How do you grip a surface that is part grease, part charge and part exposed backbone? That is the problem posed by this site on a PadR N-terminal domain-containing transcription regulator from Cytophagales. A helix, its neighbouring strands and the loops around them put aromatic rings and leucines beside serines, glutamates and arginines. A binder has to cover nonpolar surface without leaving polar groups stranded away from water.

The target sequence: MKKLKLGAFEELVLLTTGVLQDNAYGVTIKLELEEQLNKSISLGALYSALQRLEEKGWVNSRIGGITEKQGGRRKQYFDITKEGMSILDEVRAMRNSLFDRLPQAKINLIKP

The starting design, a 63-residue minibinder with three helices: SRERARRLLEFLRRIFPDPEEFREVVRRLAREVEENEGEIPDDEKEELKILYQAFLAEEAEAQ

A model of the two together, with the target as the first chain:
């Protein structure tokens, strides 16, 4: 499990990249994360996470073509890899397994 | 660490090949560190500060 370690923020970035499919670049990833979290996301934190995800082989980057411009500049797209999809599925399954073991009686006692 | 900062700077240079765009991004990252102290983890702030110092050194040598 140590080699499969995925930080909480890295997981959110990886998920968001996958959800955006072929439209994932810095601006769209940032905006989608900010909407989901209802807070501002540091651009530095985002690019740092993307660099680490690429280093681990969970995303690839590609340069958009001349027709895929924003503000007259080519966009840098990010694509989730099969390995990236696999790690997301593994983390989700592990979390769900633990969640399903929570005592139901304690959940009902958390009422106001 | 200096090595992580260098890798991030190289990553940014690769994904922003237009020199003016690259400089804009790096300067924006530095501003975010100064303006959003409470929202950025300390180790990430240190990495970005080292990155910016490396960027400034490279810009000075380019004249």
């Amino acid at each position: 499990m140590k080699k499969l370690k995925l930080g909480a923020f890295e997981e959110l970035v990886l998920l968001t990249t996958g959800v955006l499919q072929d439209n994932a670049y810095g601006v769209t990833i940032k905006l989608e994360l900010e909407e989901q979290l209802n807070k501002s996301i540091s651009l530095g934190a985002l690019y740092s996470a993307l660099q680490r995800l690429e280093e681990k082989g969970w995303v690839n980057s590609r340069i958009g073509g001349i027709t895929e411009k924003q503000g007259g500049r080519r966009k840098q797209y990010f694509d989730i890899t099969k390995e990236g999809m696999s790690i997301l599925d593994e983390v989700r399954a592990m979390r769900n397994s633990l969640f399903d073991r929570l005592p139901q009686a304690k959940i009902n006692l958390i009422k106001p | 660490s200096r090595e992580r900062a260098r890798r991030l700077l190289e990553f940014l240079r690769r994904i922003f090949p237009d020199p003016e765009e690259f400089r804009e991004v790096v300067r924006r990252l530095a501003r975010e560190v100064e303006e959003n102290e409470g929202e950025i983890p300390d180790d990430e702030k240190e990495e970005l500060k080292i990155l910016y110092q490396a960027f400034l050194a490279e810009e000075a040598e380019a004249q």

All structures and binding effects here are computed rather than measured, so they may be mistaken. Each mutant is made from the running best, initially the starting design, and compared with it. Mutations are always in the binder, and target residues are labelled as such.

## Mutant 1: I15M and E21Y

Combining I15M in helix 1 with E21Y in helix 2 is expected to reduce affinity sharply. I15 rests against target Y47 and Q76, whereas the longer methionine leaves that tyrosine and lies against target S61, Q76 and F78. Position 21 touches target R73 either way. Losing contact with the tyrosine ring may be the cost, though either mutation could be responsible.

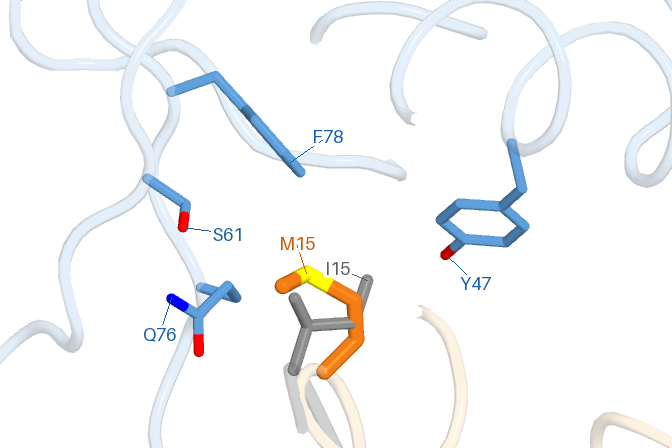
I15M beside target Y47, S61, Q76 and F78, with the old side chain in gray, the new one in orange and target residues in blue. Each close-up shows one of several predicted models, with close polar atoms joined by dashes; a bond that most other predictions lack is treated as absent in the text.

## Mutant 2: E21D and I40L

With E21D in helix 2 and I40L in the following loop, predicted affinity hardly moves. The aspartate forms a salt bridge with target R73, and the leucine keeps target S42 while also reaching A45. Elsewhere, binder V25 meets target Y47, but binder E44 stops packing against target A45. The new contacts bring no clear advantage, and the starting design stays.

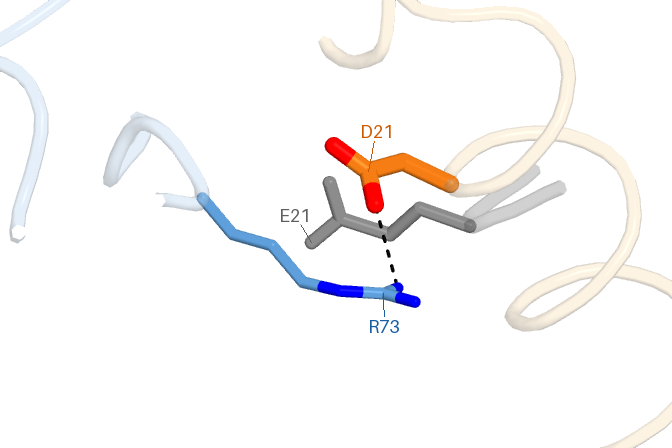
E21D next to target R73.

## Mutant 3: G38Y and A54L

G38Y in the loop before helix 3, together with A54L in that helix, gives a better predicted binder. The glycine has no stable contact, while the tyrosine lies along target loop residues S40, I41 and S42. Position 54 has no lasting hold on the target as alanine or leucine. The added loop packing is the likelier explanation, although an indirect effect of L54 is possible. Both mutations are carried forward.

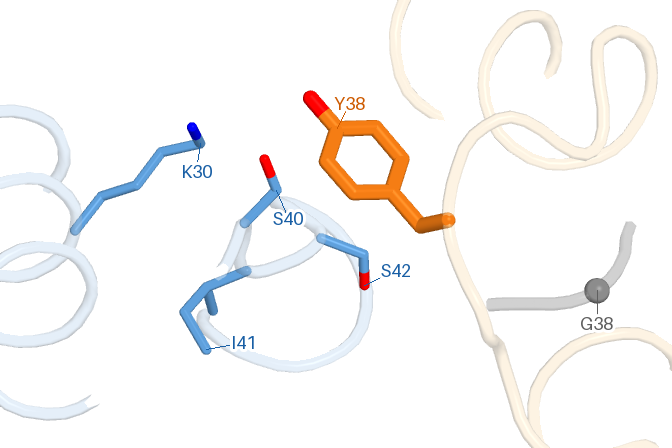
G38Y with target K30, S40, I41 and S42, the old binder superimposed on the new pose.

## Mutant 4: I15N and R28M

I15N in helix 1 and R28M in helix 2 make a far poorer predicted binder. In the running best, I15 touches target Y47 and Q76, and R28 leans on target L43 near the like charge of target K30. The mutant cannot be placed reliably, so its contacts are unknown. A polar amide is plausibly a poor substitute for isoleucine against an aromatic ring.

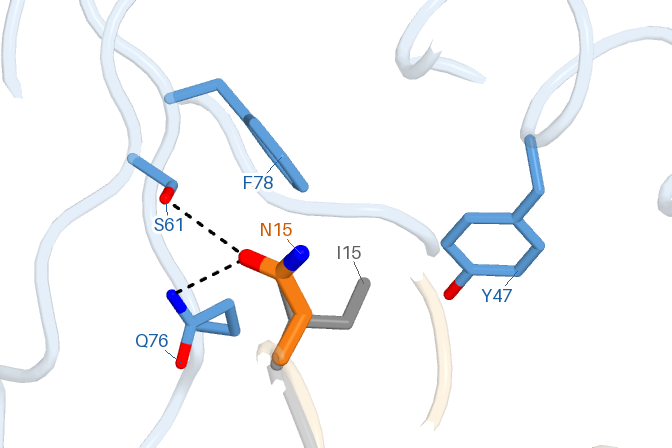
I15N among target Y47, S61, Q76 and F78.

## Mutant 5: E20D and E32I

Two helix 2 mutations, E20D and E32I, are expected to reduce affinity greatly. E20 only grazes target R73, but E32 sits against target S42 and L43 and hydrogen bonds to the backbone of target L43 and G44. A carboxylate suits the free backbone NH groups at the start of a helix, and an isoleucine side chain cannot bond to them. That makes E32I the main suspect, though there is no dependable model of this complex.

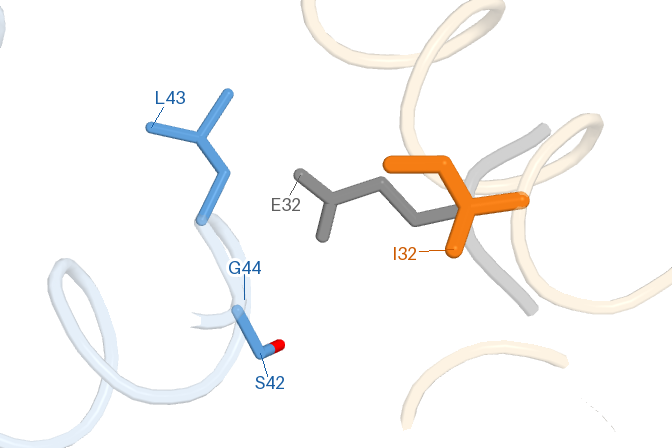
E32I beside target S42, L43 and G44.

## Mutant 6: I15A

On its own, I15A produces a much poorer predicted binder. Alanine still touches target Q76 and hydrogen bonds to it through the backbone, but no longer reaches target Y47. Binder R14 also loses its hydrogen bond to target S61, and binder E24 its salt bridge to target R73. Taken with the methionine and asparagine mutants, this suggests that position 15 needs nonpolar bulk shaped to meet the tyrosine.

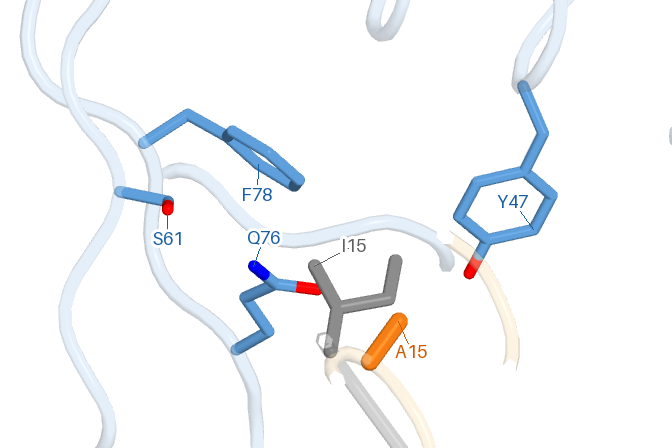
I15A with target Y47, S61, Q76 and F78.

## Mutant 7: Y38F and L48A

Pairing Y38F in the loop with L48A in helix 3 is expected to reduce affinity. The phenylalanine does not maintain the tyrosine's contacts with target S40, I41 and S42, and the alanine loses the leucine's contact with target G44. Binder I15 gains target F78, while binder L8 loses target Q51. Since both mutated positions let go, the drop cannot be pinned on the missing hydroxyl.

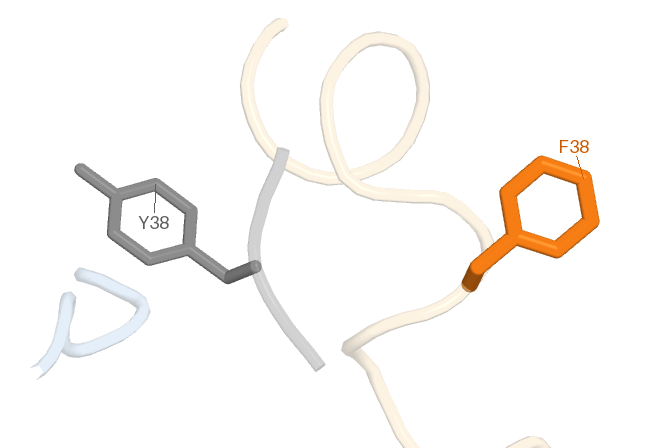
Y38F with the old binder overlaid on the new pose and no target residue near enough to draw.

## Mutant 8: I40E

The loop mutation I40E leaves predicted affinity about where it was. Isoleucine touches target S42, whereas glutamate finds no steady partner. Meanwhile, binder R4 picks up interactions with target Q51, R52 and E55, and binder L8 slips off target Y47. Either these shifts cancel or the isoleucine contributes little. The running best keeps I40.

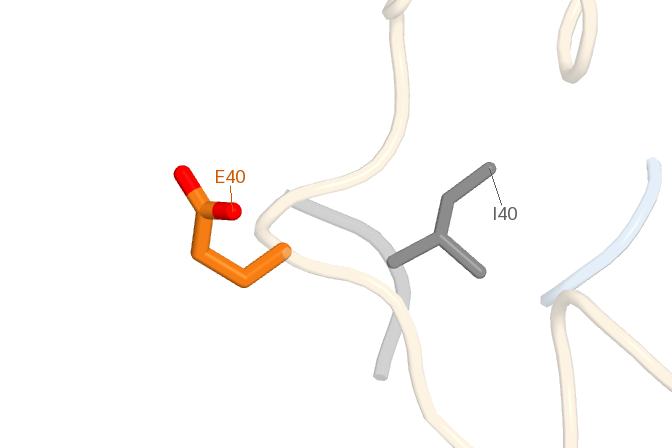
I40E with the old binder overlaid on the new pose and no target residue within drawing range.

## Mutant 9: F11Q

F11Q in helix 1 is expected to reduce affinity severely. The phenylalanine nestles among target L50, Q51, E54 and F78, spanning a helix and a strand. With glutamine, no trustworthy bound arrangement emerges. A flexible, polar side chain probably cannot replace a broad ring against the target's leucine and phenylalanine.

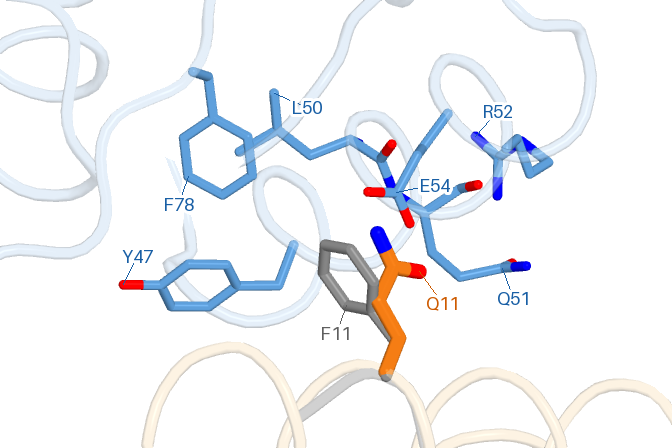
F11Q laid onto the earlier design's pose, with target Y47, L50, Q51, R52, E54 and F78.

## Mutant 10: L29I

A swap of isomers in helix 2, L29I, is expected to enhance affinity. Both side chains lie against target L43 and G44, so the contacts do not explain the gain. Branching closer to the backbone may simply fit the space more snugly. I29 joins the running best.

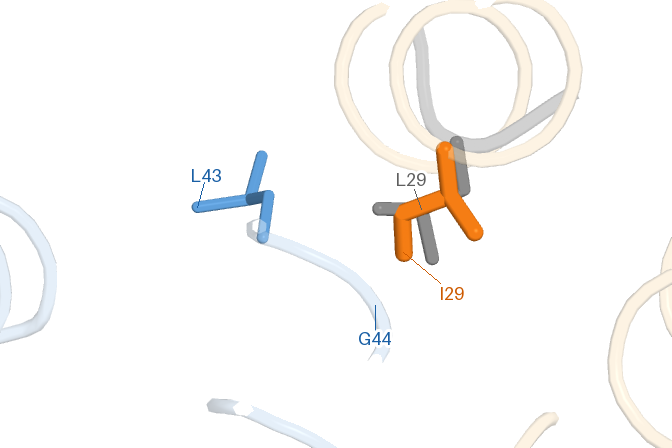
L29I against target L43 and G44.

## Mutant 11: D18Y and Y38L

The loop mutations D18Y and Y38L yield a comparable predicted binder. Y18 packs against target R73 in place of the aspartate's salt bridge, and binder E24 loses its bridge to the same arginine. L38 keeps target S40 and S42 but not I41, while binder I15 gains target F78. The lost bridges and the ring at 38 appear replaceable, at least in combination. Neither mutation is kept.

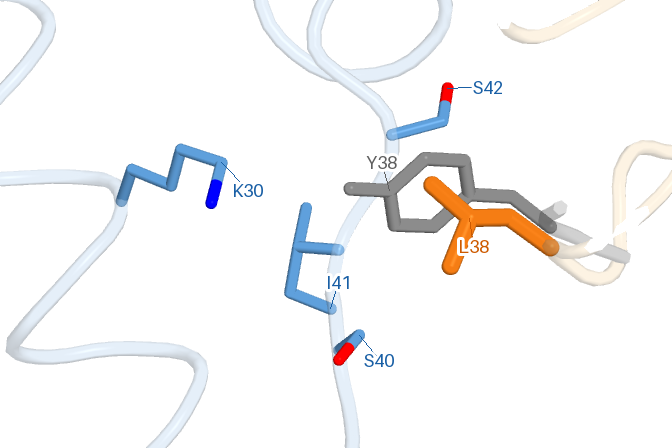
Y38L near target K30, S40, I41 and S42.

## Mutant 12: E44D

Shortening a helix 3 side chain with E44D has little effect on expected affinity. The glutamate's contact with target A45 gives way to a salt bridge with target R52, and binder E47 gains a hydrogen bond to target S48. Polar pairs must compete with water, which may be why the trade is even. E44 stays for this round.

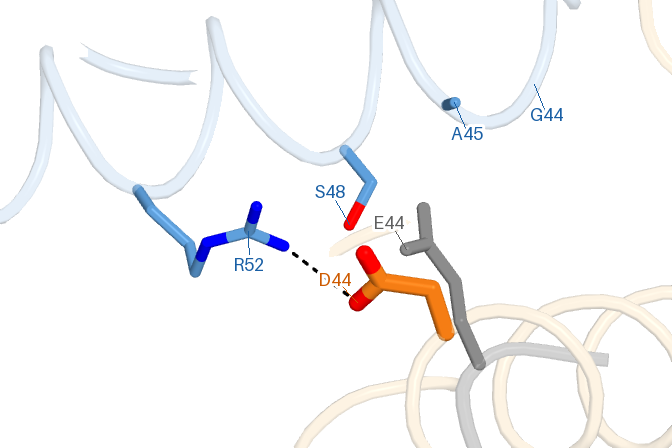
E44D with target G44, A45, S48 and R52.

## Mutant 13: L12W and R14F

Putting L12W and R14F into helix 1 makes a far poorer predicted binder. L12 normally touches target Y47, while R14 forms a salt bridge with target E54 and a hydrogen bond with target S61. The mutant's position on the target is too uncertain to interpret. Tryptophan may crowd the tyrosine, and phenylalanine cannot supply arginine's polar bonds, so either could account for the loss.

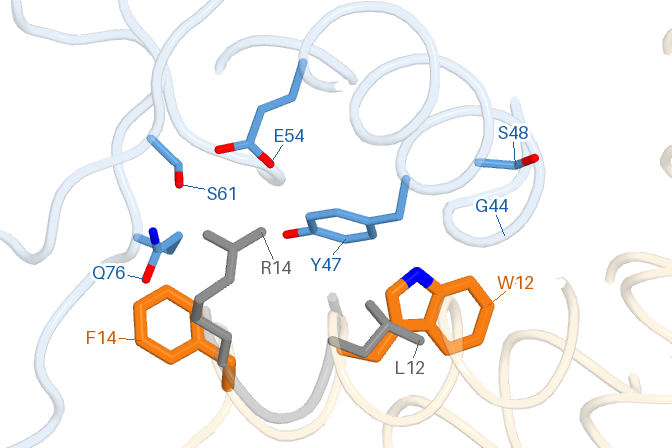
R14F and L12W with target G44, Y47, S48, E54, S61 and Q76.

## Mutant 14: R28Q

Predicted affinity is essentially unchanged by R28Q in helix 2. Glutamine preserves the contact with target L43 and removes a positive charge near target K30. That repulsion apparently costs little, perhaps because water screens it. The running best retains R28.

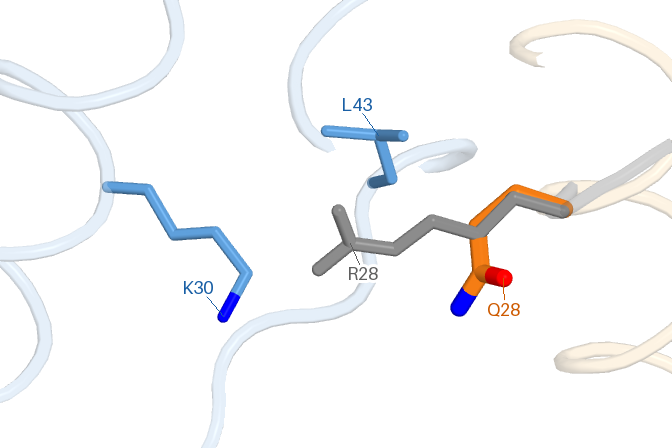
R28Q beside target K30 and L43.

## Mutant 15: F11N

A steep fall in predicted affinity follows from F11N. The ring that meets target L50, Q51, E54 and F78 becomes a short amide, and the binder no longer has a convincing placement. As with glutamine, the likely problem is too little nonpolar surface for this patch.

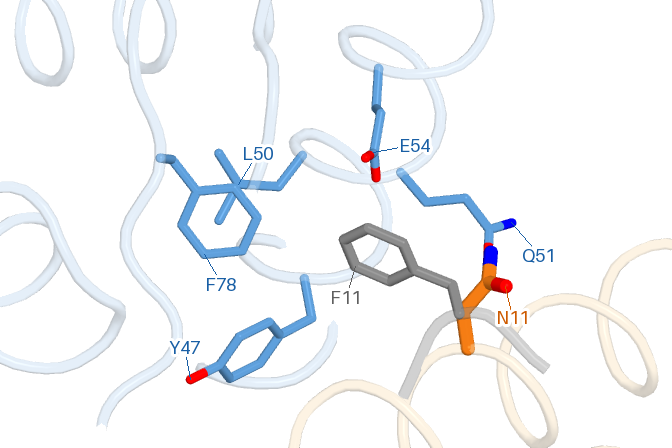
F11N among target Y47, L50, Q51, E54 and F78.

## Mutant 16: L8F and E44L

Together, L8F in helix 1 and E44L in helix 3 give a better predicted binder. Each keeps its neighbours: target Y47, S48 and Q51 for position 8, and target A45 for position 44. Binder R4 now also packs against target R52, and binder F11 against target Y47. The larger ring may fill more space, and leucine may suit an alanine's methyl group better than glutamate does. Both mutations enter the running best.

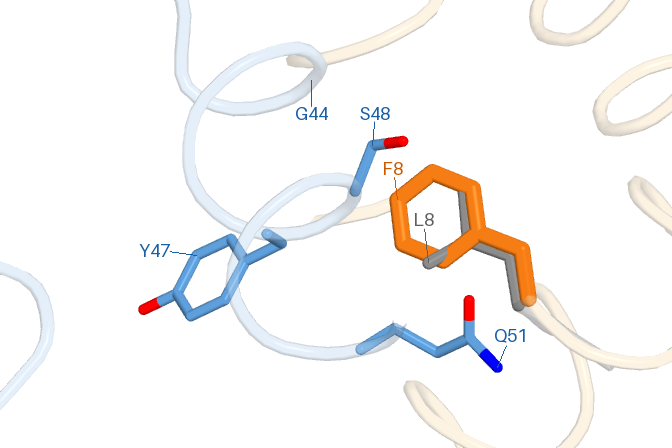
L8F with target G44, Y47, S48 and Q51.

## Mutant 17: F8L and E47D

Reverting position 8 with F8L while adding E47D in helix 3 leaves expected affinity much the same. Leucine touches target Y47, S48 and Q51 just as phenylalanine does, though binder R4 stops packing against target R52. D47 gives up the glutamate's faint contact with target S48. This hints that E44L matters more than L8F in the previous mutant, but E47D clouds the comparison. The running best keeps F8 and E47.

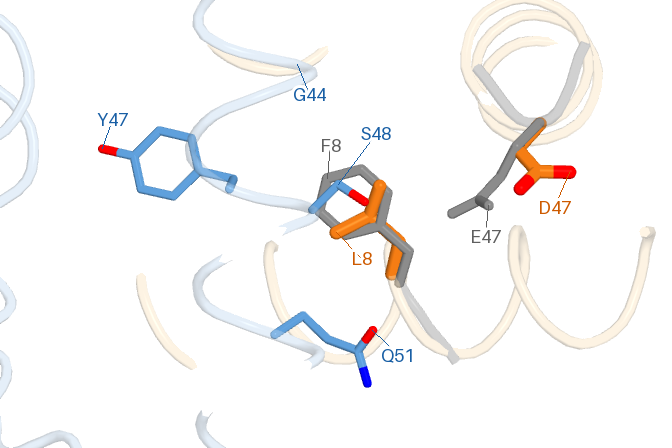
F8L and E47D with target G44, Y47, S48 and Q51.

## Mutant 18: F8R and F11H

The helix 1 pair F8R and F11H is expected to reduce affinity drastically. Between them, the two phenylalanines cover target Y47, S48, L50, Q51, E54 and F78, and their replacement leaves no reliable complex to inspect. Burying a charged arginine and a polar histidine here is probably expensive, although their effects cannot be separated.

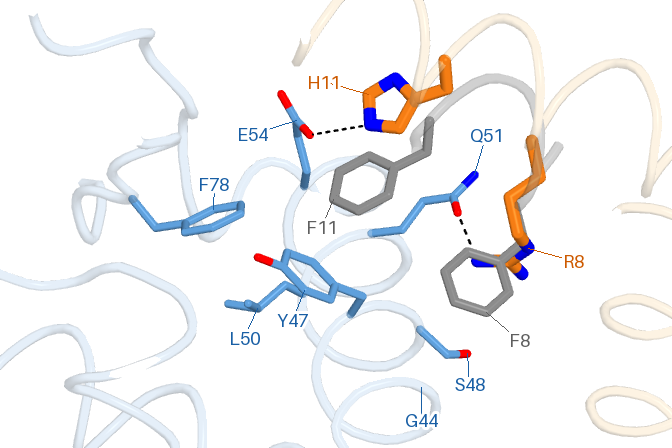
F11H and F8R with target G44, Y47, S48, L50, Q51, E54 and F78.

## What this target wants

The overall best is mutant 16, a far better predicted binder than the start, carrying L8F, L29I, G38Y, E44L and A54L.

Its sequence: SRERARRFLEFLRRIFPDPEEFREVVRRIAREVEENEYEIPDDLKEELKILYQLFLAEEAEAQ

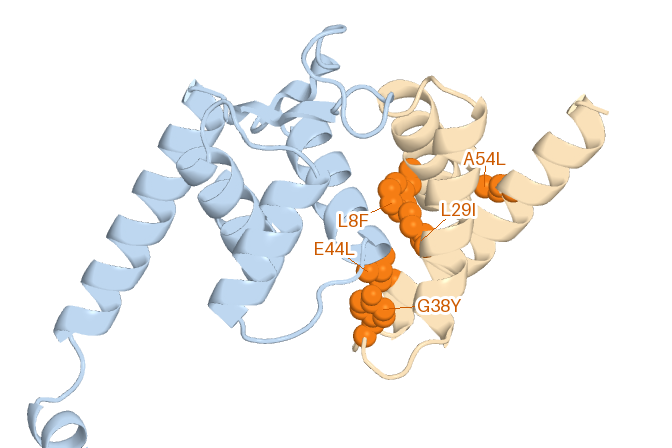
The whole final complex, with the target in pale blue, the binder in pale orange and side chains that differ from the start as orange spheres.

The predictions favor a nonpolar face on binder helix 1, laid over target Y47, L50 and F78. The firmest preferences are phenylalanine at 11 and isoleucine at 15. Leucine at 12 supports them, and either leucine or phenylalanine serves at 8. Along the edge, binder R14 pairs with target E54 and S61.

Around target S40 to A45, the models favor isoleucine at binder position 29, a backbone-bonding glutamate at 32, a packing residue such as tyrosine or leucine at 38, and leucines at 44 and 48. Of these choices, only I29 is tested in isolation. Binder positions 18, 21, 28 and 40 each tolerate at least one substitution, and an extra salt bridge is no guarantee of higher predicted affinity.

Above all, the predictions argue against polar side chains at 11 and against shrinking I15. On the less direct evidence of paired mutations, they also discourage reshaping I15, crowding position 12, putting a charge at 8, and replacing R14 or E32 with side chains that cannot make their polar bonds.